A minibinder against a FecI-like sigma-24 factor from Oceanibaculum

The binder covers a mostly helical surface of the FecI-like sigma-24 factor from Oceanibaculum, where nonpolar side chains lie among charged ones beside a stretch of loop. It has 65 residues and meets this surface mainly with its first and third helices. All structures and binding outcomes here are computed, not measured.

Target sequence: MPRPFQDELVDVIPHLQAFARMLCRDEDRAKDLTQDAVLRALKAQDKFQMGTNFKAWMFTILRNIFYDQLRQRRFEMEPIDDRALSQSTPAVQEVKLHVRDFDRAFQTLTPDQREVLILVGASGFSYEDAAEICGCAVGTIKSRVSRARAELAQVMEARERPAARSQAA

Starting binder: SLINIIIFLLETLLEDFKESEEDEDSEETKQAISATESIIEEIRNNGLSDESIEIVVSLLKVGFR

The two are predicted to dock like this:
Amino acid sequence: MPRPFQDELVDVIPHLQAFARMLCRDEDRAKDLTQDAVLRALKAQDKFQMGTNFKAWMFTILRNIFYDQLRQRRFEMEPIDDRALSQSTPAVQEVKLHVRDFDRAFQTLTPDQREVLILVGASGFSYEDAAEICGCAVGTIKSRVSRARAELAQVMEARERPAARSQAA
Amino acid sequence: SLINIIIFLLETLLEDFKESEEDEDSEETKQAISATESIIEEIRNNGLSDESIEIVVSLLKVGFR
Repeated sequence: MPRPFQDELVDVIPHLQAFARMLCRDEDRAKDLTQDAVLRALKAQDKFQMGTNFKAWMFTILRNIFYDQLRQRRFEMEPIDDRALSQSTPAVQEVKLHVRDFDRAFQTLTPDQREVLILVGASGFSYEDAAEICGCAVGTIKSRVSRARAELAQVMEARERPAARSQAA
Repeated sequence: SLINIIIFLLETLLEDFKESEEDEDSEETKQAISATESIIEEIRNNGLSDESIEIVVSLLKVGFR
């Protein structure tokens, strides 16, 4: 049941946009990343093997572009751009966690931690597909999931503020 | 999509609790399993809320330790 390349591409674009936005903290970079992935896919469409997972192929293309850009920027020695994180709410009267606190915690994860959660959690890939996309072993995907989960728990615990920490006992 | 990530994380936590054969009699482990299953269903049915996030974080802290 082969589908035209164009139909597959149109269907995957919203997923690519979501992946890029969750992977990047900069909305403009996420948009550019998606556009670059689409352009690269169009130029390389004869390399797509019909009957294989089109969504995984596109995610691989987008991921390769993302890490190429990240590799080029690591010499800049800039901290993670936290402008989305700097939008934190100033009100801290009752120590309560909000949905936005979890979203902020997610944004503090390393790119590879965010990537794995997006692939297997948000995008629904199996660990095997995620491993293929990332170019690593399945065990590496499993360990990254475990570490990302632990990091989120640790960050969210810190957000409960010192007063809440004394009440947890 | 954050909802799907949270549900996925809770599912991995649930599997870790169930694979702990040496603590299968623990009332704390049984309560953690039940609470995790309940919050997954709550989030699937009603979405994410501030109350559900507090429960999610409480469960993640148990699995972290």

Each variant is made from the running best, initially the starting binder. Edited residues always belong to the binder, and the residues they touch belong to the target.

The first variant combines Leu2→Met, Leu13→Gln, Glu54→Asp and Leu60→Ala. Leu2 rests on Phe102 and Asp103, Leu13 on Arg149, and Leu60 on Arg149 and Ala153, while Glu54 grazes Lys96 and Leu97. It is predicted to bind far worse, with no reliable placement on the target. Both Gln13 and Ala60 would take nonpolar cover away from Arg149, a possible cause.

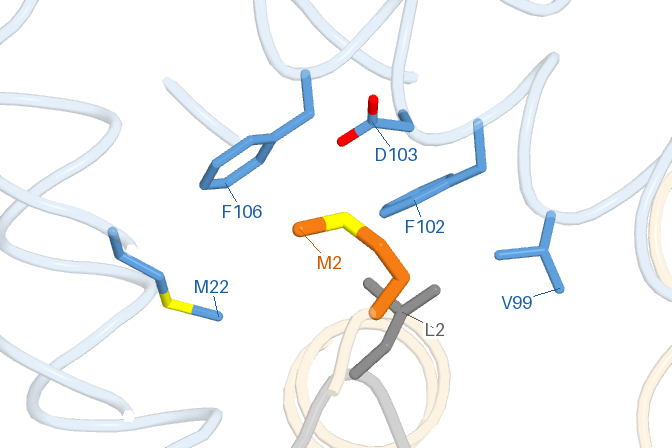
Leu2→Met near target Phe102, Asp103 and Phe106, with the old side chain gray, the new one orange and target residues blue. In every panel, a dashed line is a polar contact in that particular model; the text goes by what most predictions agree on, which may be fewer bonds.

Ile6→Glu and Asp16→Ser replace a contact with Phe102 and a salt bridge to Arg149, respectively. From what the model says, the pair likely diminishes binding greatly. No dependable complex emerges. Glutamate would put charge against an aromatic ring, and serine cannot form a salt bridge, so either could be responsible.

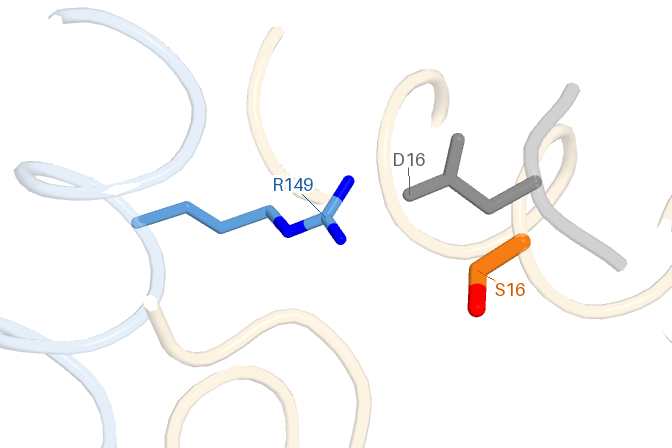
Asp16→Ser beside target Arg149, overlaid on the earlier design's pose.

Leu9→Glu and Asp16→His come next. Leu9 lies against Leu117 and Arg149, the partner of Asp16. Built from the running best, this variant is predicted to be much the weaker binder, and its position is uncertain. Moving the acid to position 9 apparently does not make up for losing it at 16, perhaps because it would be partly buried beside Leu117.

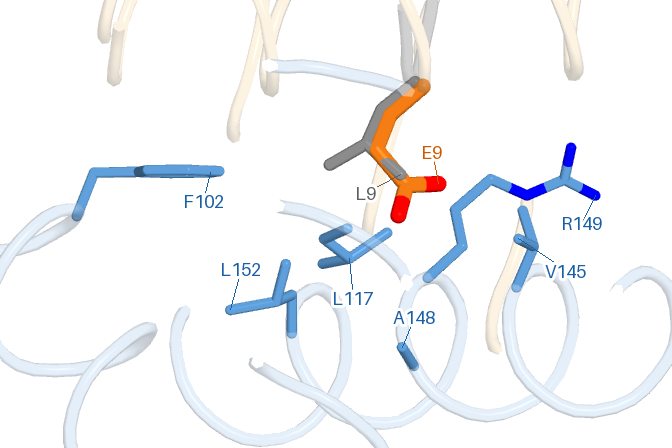
Leu9→Glu among target Leu117, Val145 and Arg149, overlaid on the earlier pose.

Another variant carries Ile3→Ala, Asn4→Glu, Leu9→Ile and Glu22→Lys. Ile3 and Glu22 have no lasting target contact, Asn4 brushes Gly121 and Ala122, and Leu9 touches Leu117 and Arg149. It is predicted to bind more tightly and becomes the running best, with all four edits carried forward. Glu4 now packs against Ala122, Ile9 keeps leucine's partners, and Ala3 and Lys22 stay clear of the target. The added packing may help, but no edit can be credited alone.

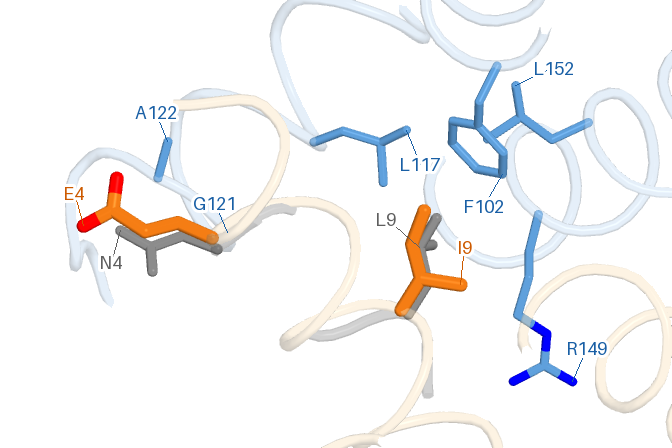
Leu9→Ile and Asn4→Glu near target Leu117, Ala122 and Arg149.

Ile5→Val is paired with Asp25→Asn. Ile5 nestles among Met22, Phe106, Leu117, Ile118 and Ala122, while Asp25 sits in a loop without a steady partner. Taken together, the edits appear binding-neutral in the prediction and are not kept. Val5 retains only Phe106 and Leu117, and binder Leu2 picks up Phe106. This pocket seems to tolerate a slightly smaller nonpolar residue.

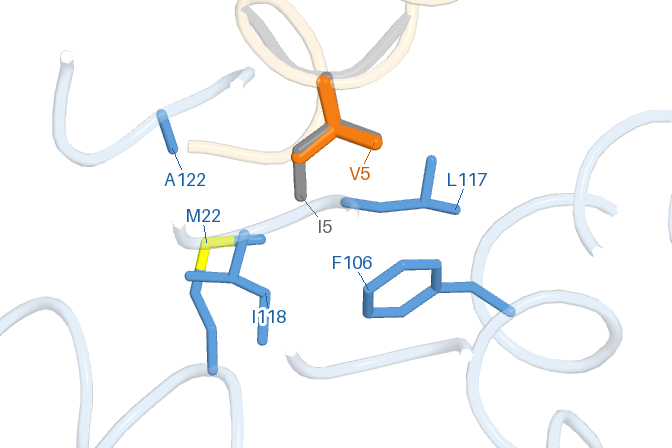
Ile5→Val among target Met22, Phe106, Leu117, Ile118 and Ala122.

Ile5→Thr, Phe8→Tyr, Ile53→Val and Leu60→Tyr alter both contact helices. Ile5 fills its pocket, and Phe8 touches Leu117, Val120, Gly121, Tyr127 and Val145. Ile53 meets His98, Val99 and Phe102, and Leu60 meets Phe102, Arg149 and Ala153. Relative to the running best, the set is predicted to strongly disfavor complex formation. The model cannot place it reliably, possibly because it brings hydroxyl groups into largely nonpolar sites.

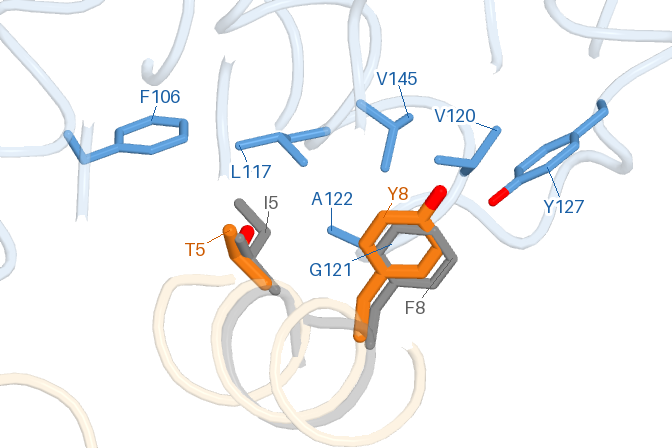
Phe8→Tyr and Ile5→Thr near target Phe106, Leu117, Val120 and Tyr127, overlaid on the earlier pose.

Phe8→Gln, Leu48→Val, Leu60→Tyr and Phe64→Trp are tried together. Phe8 and Leu60 sit as just described, Leu48 leans on Val99, and Phe64 covers Arg149, Ala150 and Ala153. This variant is expected to bind much worse, with no trustworthy arrangement. Glutamine gives up a broad aromatic contact, and the larger rings may crowd the target helix bearing Arg149.

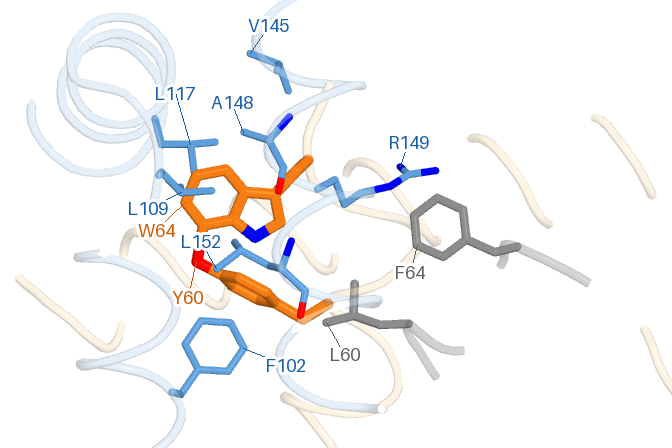
Leu60→Tyr and Phe64→Trp near target Phe102 and Arg149, overlaid on the earlier pose.

Ser49→Leu changes a loop residue that skims Val99, and Leu60→Ile reshapes the contact with Phe102, Arg149 and Ala153. The model suggests a large loss of binding. Leu49 still only skims Val99. Ile60 keeps Phe102 and Ala153 but leaves Arg149, and binder Thr12 loses its backbone hydrogen bond to that arginine. Branching nearer the backbone may leave Arg149 poorly supported, though Leu49 could also contribute.

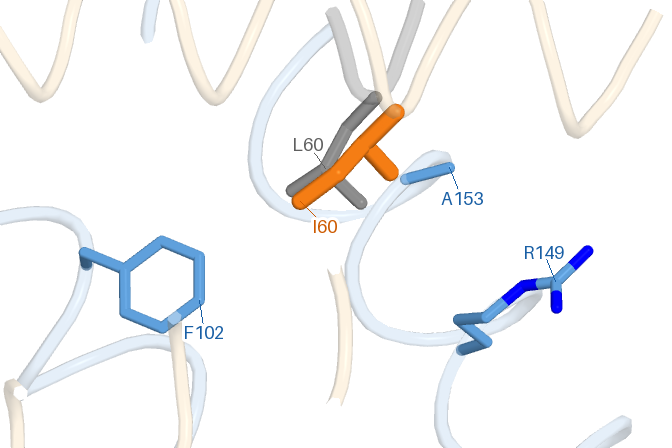
Leu60→Ile beside target Phe102, Arg149 and Ala153.

Ile5→Val returns with Val62→Ile. Ile5 occupies the pocket by Phe106 and Leu117, and Val62 has no regular partner. The computed result is neither a stronger nor a weaker binder, so the running best stands. Val5 holds only Leu117 here and Ile62 adds no contact, again suggesting that isoleucine's extra reach is dispensable.

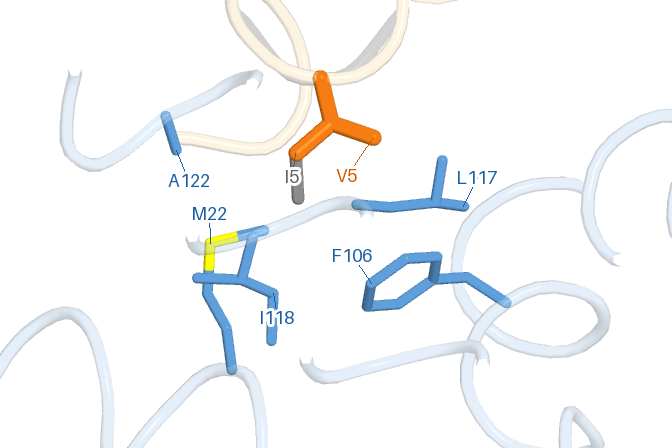
Ile5→Val in the pocket of target Met22, Phe106, Leu117, Ile118 and Ala122.

The next set is Leu2→Phe, Ile9→His, Thr12→Val and Ile53→Ala. Leu2 touches Asp103, Ile9 touches Leu117 and Arg149, Thr12 hydrogen-bonds to Arg149, and Ile53 lies on His98, Val99 and Phe102. It is predicted to bind far less tightly, and its docking is unresolved. Valine lacks threonine's hydroxyl, histidine is more polar than isoleucine, and alanine would leave a gap. Any of these might matter.

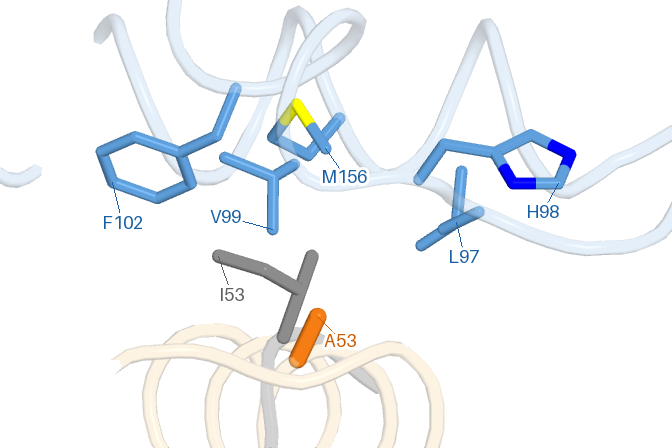
Ile53→Ala near target His98, Val99 and Phe102, overlaid on the earlier pose.

Ile6→Tyr enlarges the residue on Phe102, while Phe8→Leu shrinks the one spanning Leu117, Val120, Gly121, Tyr127 and Val145. Together they appear to disfavor binding heavily in the model, which finds no convincing fit. Both new residues can pack against nonpolar surfaces, so shape may be the difficulty.

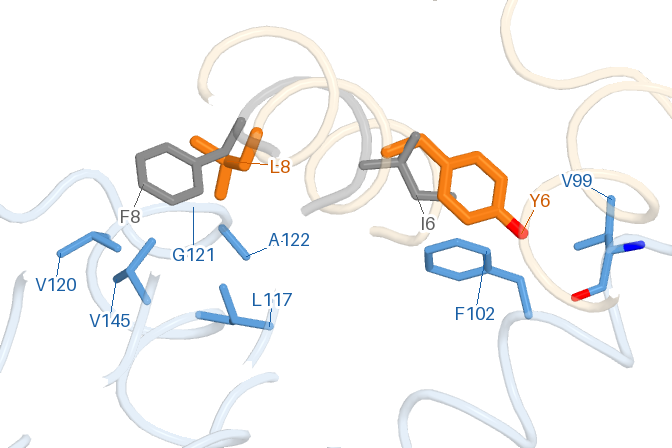
Phe8→Leu and Ile6→Tyr near target Phe102, Leu117 and Val120, overlaid on the earlier pose.

Leu2→Lys, Ile6→Trp, Ile9→Arg and Asp50→His follow. Leu2 contacts Asp103, Ile6 contacts Phe102, and Ile9 contacts Leu117 and Arg149. Asp50 packs against His98 and hydrogen-bonds to it and to the Val99 backbone. Relative to the running best, predicted complex formation falls sharply, leaving no credible pose. Arg9 would bring positive charge next to target Arg149, and His50 removes a good hydrogen-bond acceptor, both plausible costs.

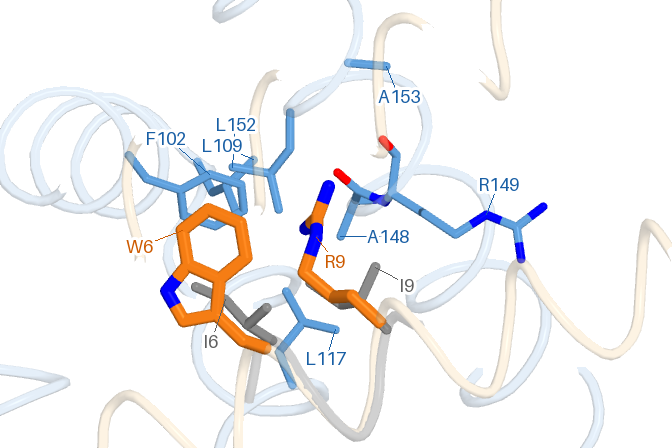
Ile9→Arg and Ile6→Trp near target Phe102, Leu117 and Arg149, overlaid on the earlier pose.

Glu54→Asp shortens a residue on the fringe of Lys96 and Leu97, and Leu60→Ser replaces the contact with Phe102, Arg149 and Ala153. This variant is predicted to bind far worse and has no well-defined position. Since Glu54 makes so little contact, the loss of leucine's nonpolar bulk is the likelier cause.

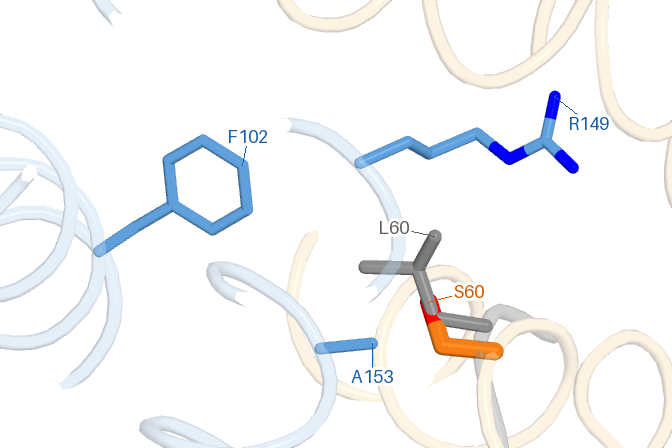
Leu60→Ser beside target Phe102, Arg149 and Ala153.

Asp16→Thr, Val57→Ala, Leu60→Val and Phe64→Asp form another variant. Asp16 pairs with Arg149, Val57 touches Leu97 and Met156, and Leu60 and Phe64 both rest on Arg149 and Ala153. According to the model, these edits likely weaken binding severely. The complex is too uncertain to read, but losing a salt bridge while thinning the packing along helix 3 could explain it.

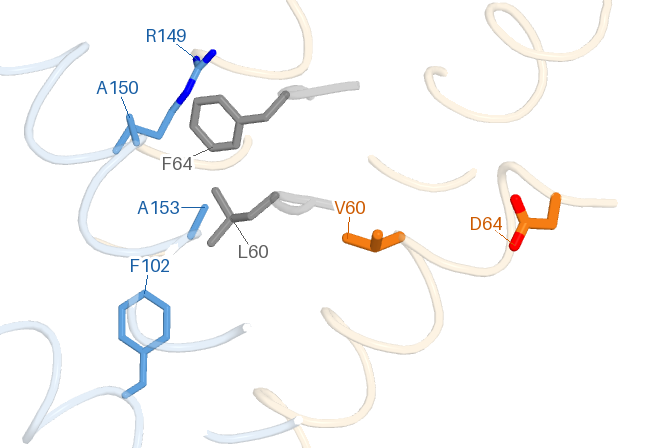
Leu60→Val and Phe64→Asp near target Phe102, Arg149 and Ala153, overlaid on the earlier pose.

Ile6→Pro and Phe64→Val change the residues on Phe102 and on Arg149, Ala150 and Ala153, respectively. The result is predicted to be the weaker binder. Pro6 still touches Phe102, and Val64 keeps only Ala150. Binder Ile5 trades Ile118 for Phe102, Ile53 loses His98, and Leu60 loses Phe102. Proline lacks the backbone NH used in helical hydrogen bonding, so a distorted helix 1 may underlie these shifts.

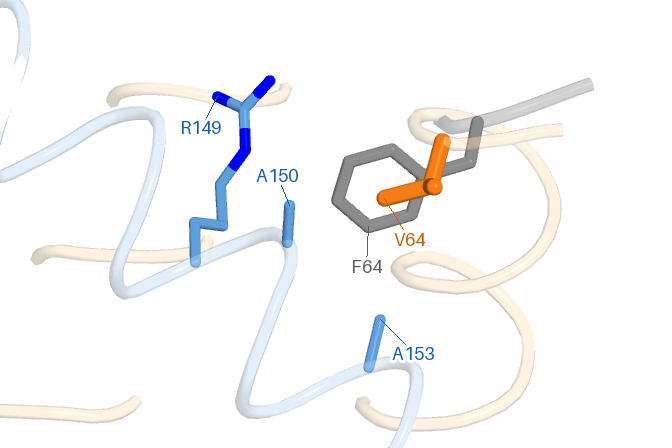
Phe64→Val beside target Arg149, Ala150 and Ala153.

Ile5→Val is now combined with Phe64→Ala. Ile5 sits in the pocket by Phe106, and Phe64 lies over Arg149, Ala150 and Ala153. This variant is predicted to bind more tightly, and both edits enter the running best. Val5 contacts Met22, Phe106 and Leu117, while Ala64 just brushes Ala153. The earlier Ile5→Val variants were about neutral, which points toward Ala64 without isolating it. The contacts do not explain the gain.

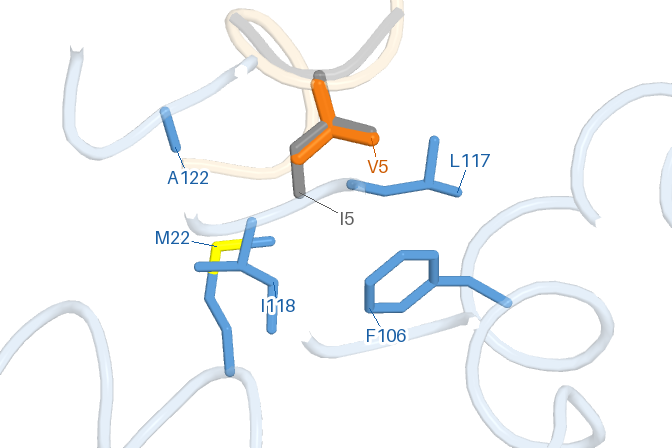
Ile5→Val beside target Met22, Phe106, Leu117, Ile118 and Ala122.

Ser1→Phe, Asp16→Gln, Leu48→Phe and Asp50→Thr are applied to that design. Ser1 grazes Met22 and Ala122, Asp16 pairs with Arg149, Leu48 touches Val99, and Asp50 hydrogen-bonds to His98 and the Val99 backbone. As a group, they appear to greatly disfavor predicted binding, and no reliable complex results. Removing both acids probably weakens the polar anchors, though the added rings may also interfere.

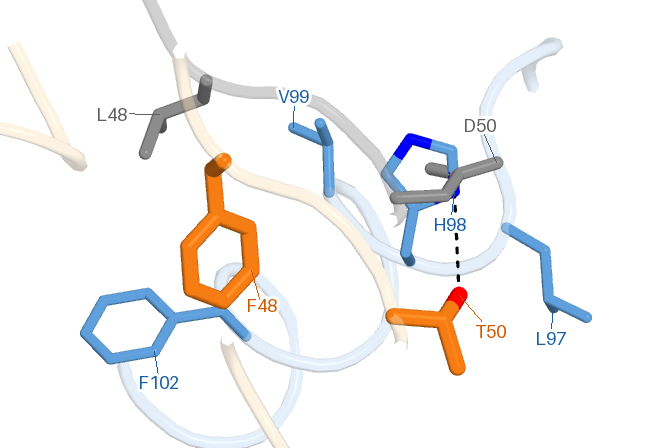
Asp50→Thr and Leu48→Phe near target His98, Val99 and Phe102, overlaid on the earlier pose.

The best design overall carries Ile3→Ala, Asn4→Glu, Ile5→Val, Leu9→Ile, Glu22→Lys and Phe64→Ala. It is predicted to bind better than the start, with a confidently modelled interface.

Final binder: SLAEVIIFILETLLEDFKESEKDEDSEETKQAISATESIIEEIRNNGLSDESIEIVVSLLKVGAR

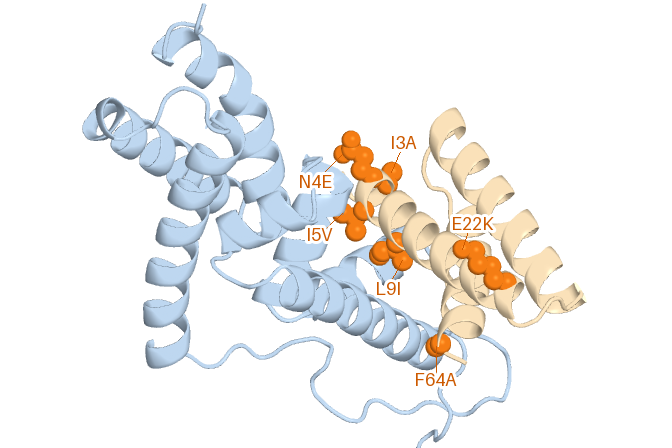
The final complex, with the target pale blue, the binder pale orange and side chains that differ from the start as orange spheres.

The predictions favor a nonpolar face on binder helix 1: Leu2 and Ile6 against target Phe102, valine or isoleucine at 5 and isoleucine or leucine at 9 against target Leu117, and Phe8 by target Val120 and Tyr127. On helix 3 they favor Ile53, Val57 and especially Leu60, since every variant replacing it fares far worse. Position 64 can be as small as alanine.

They also favor surrounding target Arg149 with a hydrogen bond from binder Thr12, a salt bridge from Asp16 and packing from Ile9, Leu13 and Leu60. At the target's loop, binder Asp50 supplies hydrogen bonds to His98 and Val99. The changes to avoid appear to be charge or much greater bulk at binder positions 6 and 9, proline in helix 1, replacement of Phe8 or Leu60, and loss of Asp16 or Asp50. All these edits come in combinations, so their individual costs remain inferences.